# Nanobody mutations against a bacterial diamine N-acetyltransferase

The target is a bacterial diamine N-acetyltransferase: MNVIFESENIVYVRPSFDLVLDYLEMVNDIDNVARFIGERSEPLTEQQEIDYIKDKMDNNATMFSMLEKGTNKFIGNIEFFNRVFEEAEWGIVITTSMQNKGYGTEALKRSVEYGFNELGLNRIYLGVYVNNPRAIHVYENCGFKEYERDDVDVFMEITKGE

The starting nanobody is: QVQLQESGGGLVQPGGSLRLSCAASGFTFSRSSMSWVRQAPGEGREWVSGIYGDGGLTDYADSVKGRFTIARDNVKNTLYLLMDSLKSDDTAVYYCAKVHPGGSPHYLYFFSSWGQGTQVTVSS

Computed backbone of the complex, before any changes:
Amino acid sequence: MNVIFESENIVYVRPSFDLVLDYLEMVNDIDNVARFIGERSEPLTEQQEIDYIKDKMDNNATMFSMLEKGTNKFIGNIEFFNRVFEEAEWGIVITTSMQNKGYGTEALKRSVEYGFNELGLNRIYLGVYVNNPRAIHVYENCGFKEYERDDVDVFMEITKGE
Amino acid sequence: QVQLQESGGGLVQPGGSLRLSCAASGFTFSRSSMSWVRQAPGEGREWVSGIYGDGGLTDYADSVKGRFTIARDNVKNTLYLLMDSLKSDDTAVYYCAKVHPGGSPHYLYFFSSWGQGTQVTVSS
């Protein structure tokens, strides 16, 4: 697998069909993953995941799979999307077995550096459910500031040089 | 409470056009990414088109590119899908979906809320 960039404990690689089962296991964990990122009544099929990954590869999406250094265990995915005028939205999903190990914070800090220094962004923004105060706290501790909220979502941003 | 209500489906001949609407409430529509998804009888849900909140970029599945147009009206909190050059393969229930903030409008598992759907039937 081709490493695109690294942080202390993580290597970041392009999406790969070799990881499809890892992606499926991650996204089909309704209790520990899906409730923080979406709402589904049925598991995604392997073909649905293959089609999604193919689309990301064909469009050269700014999406990376995270692997743990030393073990090559799958951690999760990050993505920059909606890239317009040196701004982009950022998202992360971490598989259940790799949660609560500091990888989310590590990936967030490295993604901000990568976005500003390698992608030429001057603003990175995201949204998070109001009922996910742990993620909100992590974003705040990494320098993100809330700019809007409603009854379901909190919208947060970080600007280069601030 | 997030509410999404689709309308504008119906029966149309091949080559015809329809405009679908989705009335949205209970969230900050202008900041949210939104998608159209369809489900044909006996098949899984298929992403059709998405539109980002901030920035306003749009994208389309290859099967509809050049024929369908997604649009939003942030004053009326309404999402639209203009469907031209309809084919029998476009027959499906069409759903409007709100995308989880931090999620891609191209991927169903990021969709946090769904409408009831509207039937589009293209009969030859």
């Amino acid at each position: 697998m081709n490493v695109i960039f690294e942080s202390e404990n993580i290597v970041y690689v392009r999406p790969s069909f070799d990881l499809v089962l890892d992606y499926l296991e991650m996204v089909n964990d309704i209790d520990n993953v899906a409730r923080f990122i979406g709402e589904r009544s049925e598991p995604l099929t392997e073909q649905q995941e293959i089609d999604y990954i193919k689309d990301k590869m064909d469009n050269n999406a700014t999406m990376f799979s995270m692997l743990e250094k030393g073990t090559n265990k799958f951690i999760g995915n990050i993505e920059f999307f909606n890239r317009v005028f040196e701004e982009a939205e950022w998202g992360i999903v971490i598989t259940t077995s790799m949660q609560n190990k500091g990888y989310g914070t590590e990936a967030l800090k490295r993604s901000v550096e990568y976005g500003f220094n390698e992608l030429g962004l001057n603003r990175i923004y995201l949204g998070v459910y109001v009922n996910n105060p742990r993620a909100i706290h992590v974003y705040e501790n990494c320098g993100f500031k809330e700019y809007e909220r409603d009854d379901v979502d909190v919208f947060m941003e970080i600007t280069k040089g601030e | 409470q997030v509410q999404l209500q689709e309308s504008g489906g119906g029966l149309v001949q091949p080559g015809g056009s329809l405009r679908l609407s989705c009335a949205a409430s209970g969230f900050t529509f202008s900041r949210s990414s939104m998608s159209w998804v369809r489900q044909a009888p006996g098949e899984g849900r298929e992403w059709v088109s998405g539109i980002y909140g901030d920035g306003g970029l749009t994208d389309y599945a290859d099967s509809v590119k050049g024929r369908f147009t997604i649009a939003r009206d942030n004053v009326k909190n309404t999402l639209y899908l203009l469907m031209d050059s309809l084919k029998s393969d476009d027959t499906a229930v069409y759903y409007c979906a709100k995308v989880h903030p931090g999620g891609s409008p191209h991927y169903l598992y990021f969709f946090s809320s769904w409408g009831q759907g509207t039937q589009v039937t293209v009969s030859s």

All structures and outcomes here are computed predictions, untested by experiment.

## 1. Y to W at position 109

Changing Y to W at position 109, in the binder's CDR3, leaves the ranking about the same. Tyrosine lies against target V27, I37 and L44, and the larger tryptophan also reaches A34, with no evident benefit. The parent sequence is kept.

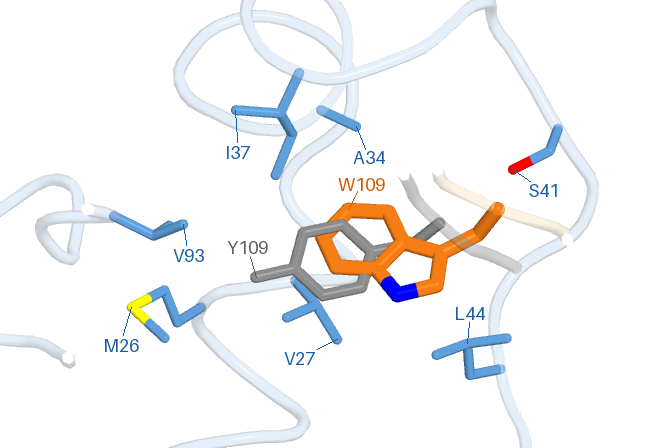
Y to W at position 109, with the old side chain gray, the new one orange, and target residues including V27, A34, I37 and L44 blue. These views use one predicted model apiece and draw its polar contacts as dashes; the text follows the consensus of the predictions, so the two can differ.

## 2. F to L at position 27

With F to L at position 27, in CDR1, the variant ranks level with the parent sequence and is set aside. Both side chains only graze target D150, suggesting that the ring contributes little to the interface.

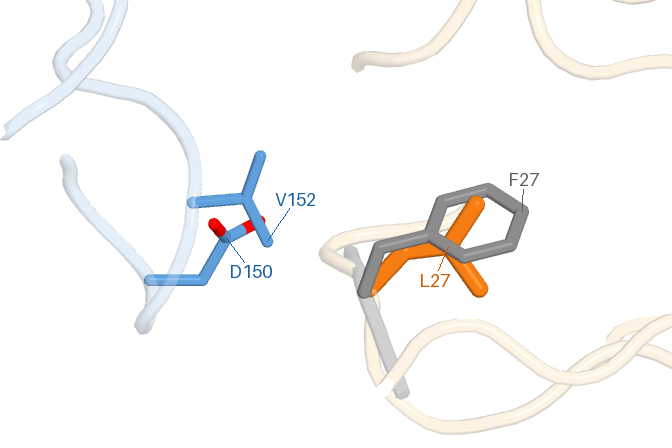
F to L at position 27, beside target D150 and V152.

## 3. G to I at position 102 and F to H at position 111

Two CDR3 mutations, G to I at position 102 and F to H at position 111, rank far lower together and are dropped. In the parent sequence, the backbones of G102 and F111 hydrogen-bond to target E89 and E39, respectively. The variant cannot be placed reliably on the target. A branched side chain replacing glycine may crowd the loop, but neither mutation is tested alone.

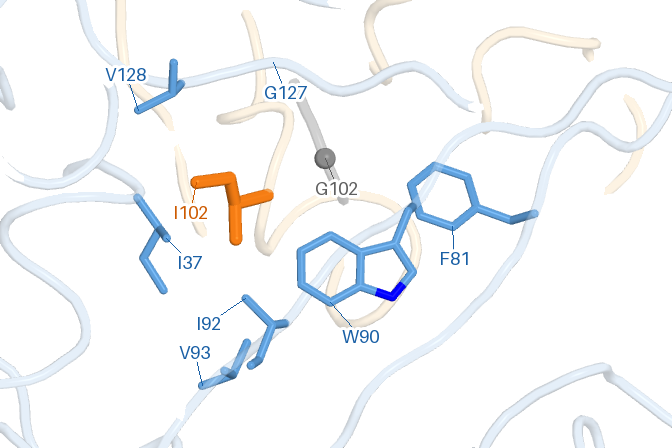
G to I at position 102, among target residues including I37, F81, W90 and I92.

## 4. Y to K at position 52

The variant with Y to K at position 52, in CDR2, ranks lower and is not kept. The binder's tyrosine rests against target F81 and N82, whereas lysine finds no stable partner. A flexible, charged chain is probably a poor substitute for a flat ring on this surface.

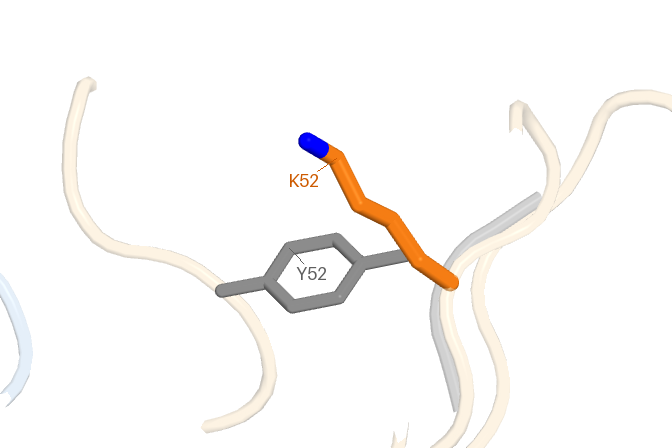
Y to K at position 52, with the old binder overlaid on the new pose and no target residue near enough to draw.

## 5. F to Y at position 111

The ranking holds steady after F to Y at position 111, in CDR3, so the parent sequence stays. Both residues make a backbone-to-backbone hydrogen bond with target E39, an interaction that does not involve the added hydroxyl.

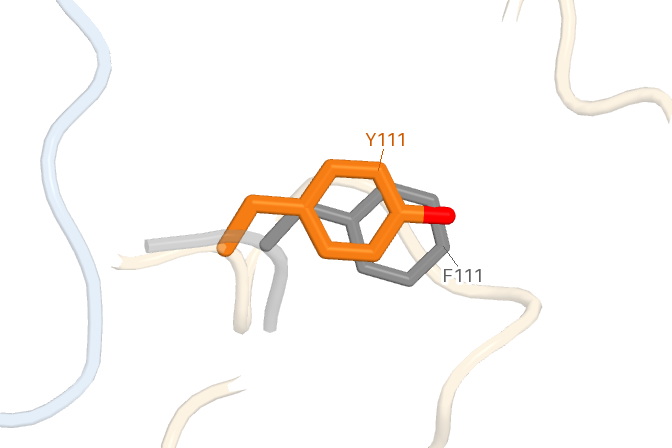
F to Y at position 111, with no target residue near enough to draw.

## 6. G to R at position 103

Mutating G to R at position 103, in CDR3, ranks higher and gives a new parent sequence. Glycine only brushes target F81, while arginine also makes light contact with E89, G91 and I92. Nearby, binder H100 gains contact with target G38, and binder F110 loses target V93. The loop may settle differently, though these small changes do not clearly explain the gain.

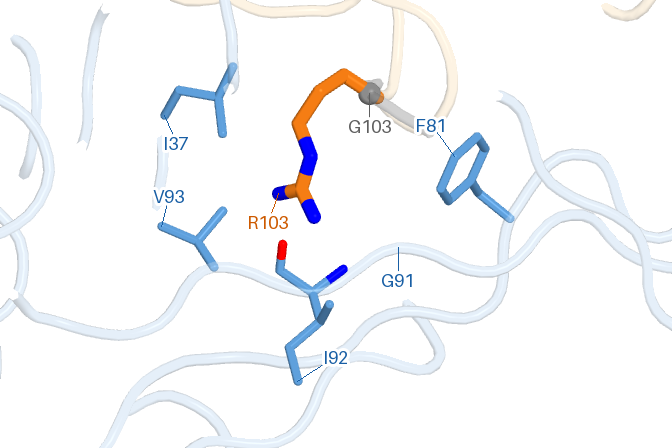
G to R at position 103, near target I37, F81, G91, I92 and V93.

## 7. T to S at position 28

T to S at position 28, in CDR1, ranks lower, and threonine stays. Threonine hydrogen-bonds to target D150 through both backbone and side chain. Serine keeps the backbone bond, but its hydroxyl pairs with target E148 instead. Threonine's branched shape may help seat this part of the loop.

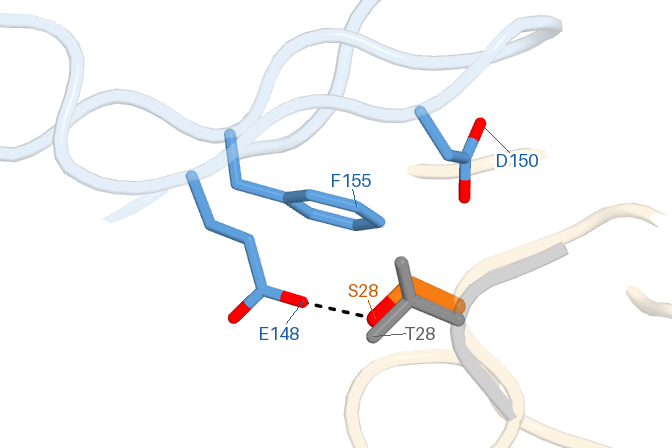
T to S at position 28, beside target E148, D150 and F155.

## 8. G to Y at position 53 and Y to D at position 109

Combining G to Y at position 53, in CDR2, with Y to D at position 109, in CDR3, ranks far lower, and both are discarded. Beforehand, the backbone of binder G53 hydrogen-bonds to target N82, and binder Y109 leans on target L44. Afterwards, there is no trustworthy model of the complex. Bulk at 53 or a charge beside a hydrophobic patch could each be responsible.

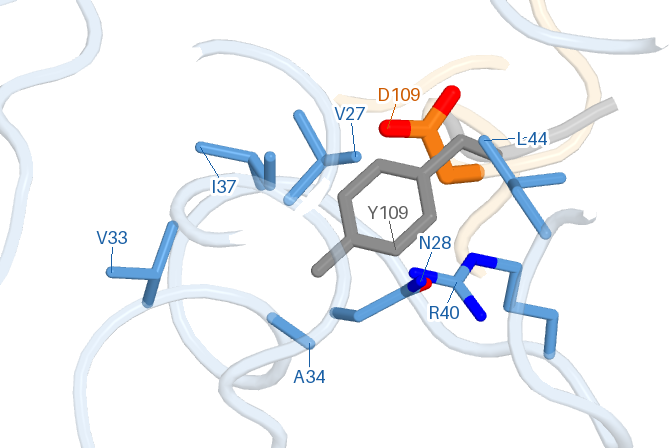
Y to D at position 109, with the variant overlaid on the earlier pose near target V27, I37, R40 and L44.

## 9. R to L at position 31 and G to T at position 55

The variant carrying R to L at position 31, in CDR1, and G to T at position 55, in CDR2, ranks higher and becomes the parent sequence. Arginine lies against target Y147 and F155 and forms a salt bridge with E148. Leucine gives up that bridge but packs against E148 and F155. At 55, glycine hardly reaches target N82 and V84, while threonine contacts both and hydrogen-bonds to N82.

A close approach of like charges, binder D59 and target D55, also disappears. Nonpolar packing, the new hydrogen bond and reduced repulsion could all help, so neither mutation can take sole credit.

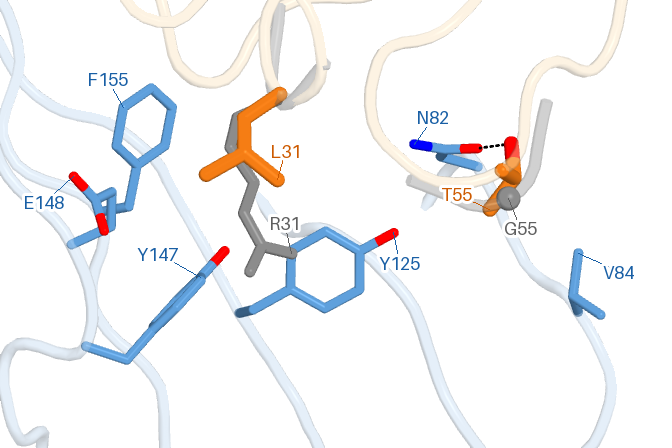
R to L at position 31 and G to T at position 55, with target residues including N82, V84, E148 and F155.

## 10. H to A at position 100

H to A at position 100, in CDR3, ranks higher and is carried forward. Histidine hydrogen-bonds to the backbone of target F36 and touches F36, I37, G38 and Y129. Alanine retains only I37 and Y129. However, binder R103 now meets target I37, and binder Y107 gains a hydrogen bond to target D55 and contact with K56. The smaller residue may let the rest of the loop fit better.

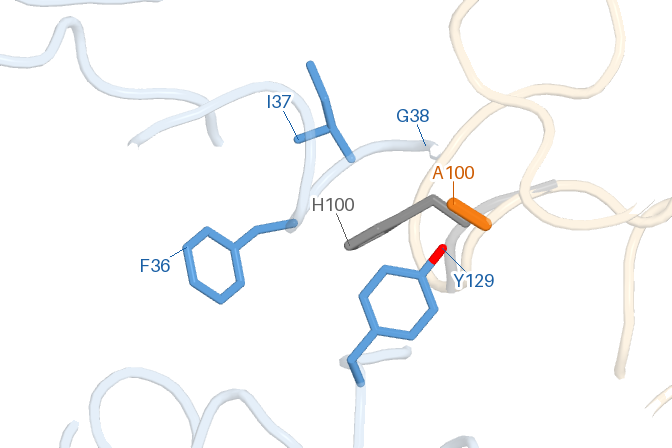
H to A at position 100, among target F36, I37, G38 and Y129.

## 11. T to V at position 28

After T to V at position 28, in CDR1, the rank is essentially unchanged, and threonine remains. Valine loses the side-chain hydrogen bond to target D150 but keeps the backbone bond and sits against E148 and D150. Since serine has a hydroxyl yet ranks lower, the branched shape shared by threonine and valine seems to matter more.

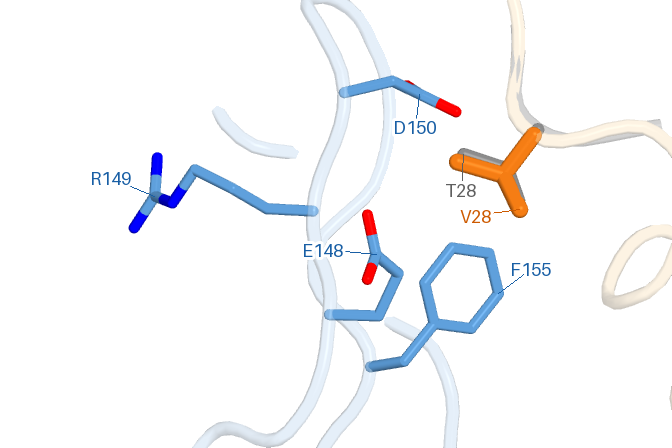
T to V at position 28, beside target E148, R149, D150 and F155.

## 12. T to S at position 55 and Y to G at position 109

Together, T to S at position 55, in CDR2, and Y to G at position 109, in CDR3, rank alongside the parent sequence and are not adopted. Serine preserves the hydrogen bond to target N82 but loses the packing against N82 and V84. Glycine trades tyrosine's contacts with target R40, L44 and Y52 for a backbone hydrogen bond to R40. Binder Y107 shifts from target D55 and K56 to L44 and E49, perhaps compensating for the missing ring.

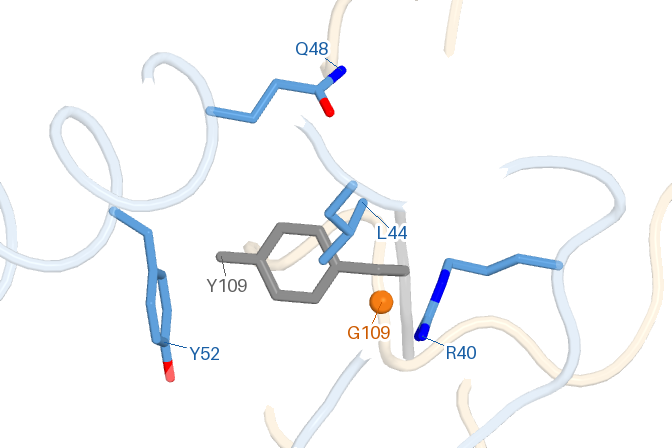
Y to G at position 109, near target R40, L44, Q48 and Y52.

## 13. D to N at position 54 and Y to W at position 109

Pairing D to N at position 54, in CDR2, with Y to W at position 109, in CDR3, ranks higher, and both enter the parent sequence. Aspartate's salt bridge with target R123 gives way to a neutral amide that rests on and hydrogen-bonds to target Y125. Tryptophan keeps contact with target L44 and Y52 but loses R40. Its neutral result in variant 1 hints that asparagine matters more, but the parent sequence differs, so the credit remains uncertain.

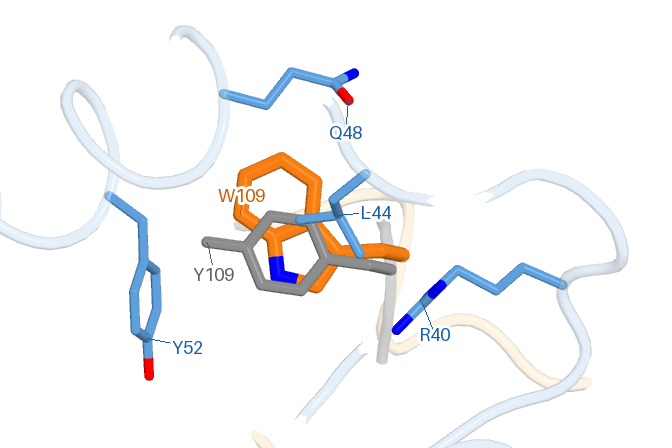
Y to W at position 109, near target R40, L44, Q48 and Y52.

## 14. K to L at position 98

With K to L at position 98, in CDR3, the design ranks lower, so lysine is retained. Lysine forms a salt bridge with target D153, whereas leucine makes no lasting contact. Binder V2 also loses touch with target V152. This acidic stretch appears to favor a positive partner.

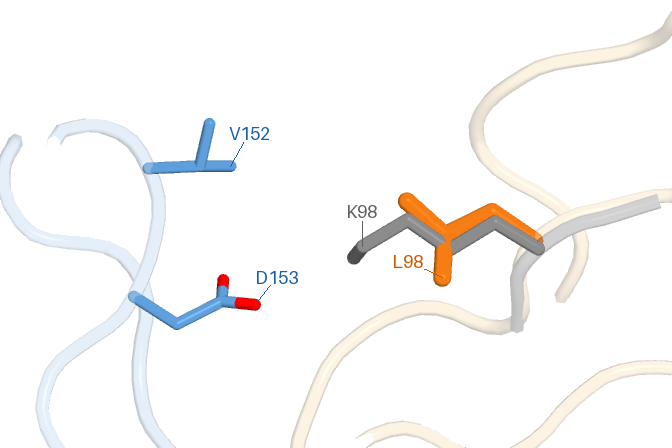
K to L at position 98, beside target V152 and D153.

## 15. P to L at position 101

P to L at position 101, in CDR3, ranks far lower and is rejected. Both residues contact target G127, V128, Y129 and D153, and leucine even adds a backbone hydrogen bond to Y129. Yet binder A100 loses target Y129, and binder R103 loses a hydrogen bond to the backbone of target I92. Proline's rigid ring probably holds the loop in a shape that positions its neighbors.

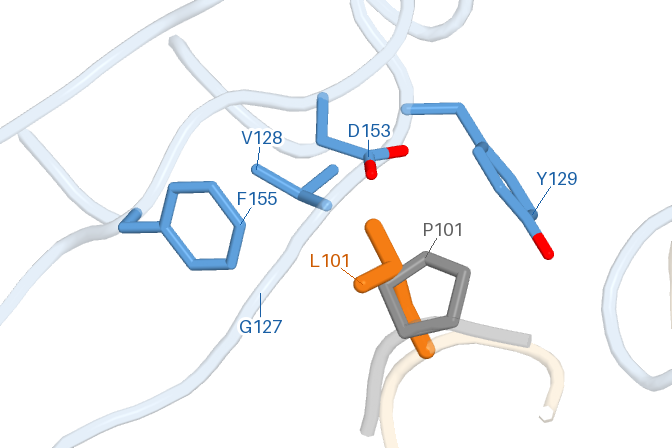
P to L at position 101, among target G127, V128, Y129, D153 and F155.

## What this target wants from a binder

The best design is variant 13, which ranks far higher than the start and carries the new residues L31, N54, T55, A100, R103 and W109.

Its sequence is: QVQLQESGGGLVQPGGSLRLSCAASGFTFSLSSMSWVRQAPGEGREWVSGIYGNTGLTDYADSVKGRFTIARDNVKNTLYLLMDSLKSDDTAVYYCAKVAPGRSPHYLWFFSSWGQGTQVTVSS

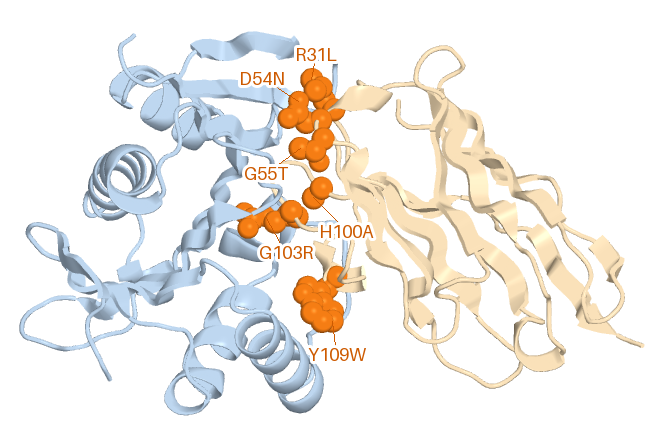
The final complex, with the target pale blue, the binder pale orange and side chains that differ from the start as orange spheres.

In CDR3, the predictions favor positive K98 opposite target D153, small A100, rigid P101 against target G127 to Y129, and long R103 reaching target I37 and I92. The binder's aromatic Y107, W109 and F110 cover the surface around target I37, L44 and Y52, although position 109 can tolerate even glycine. Position 111 bonds through its backbone and accepts F or Y.

In CDR1, the predictions favor branched T or V at 28, beside target D150. In CDR2, they favor an aromatic ring at 52, against target F81. Nonpolar L31 near target F155, and neutral, polar N54 and T55 facing target Y125 and N82, are also favored, though only as parts of paired mutations.

The predictions argue against serine at 28, lysine at 52, and leucine at 98 or especially 101. They also strongly disfavor isoleucine at 102 combined with histidine at 111, and tyrosine at 53 combined with aspartate at 109. Both pairs add bulk at a glycine whose backbone bonds to the target, which suggests caution at such sites.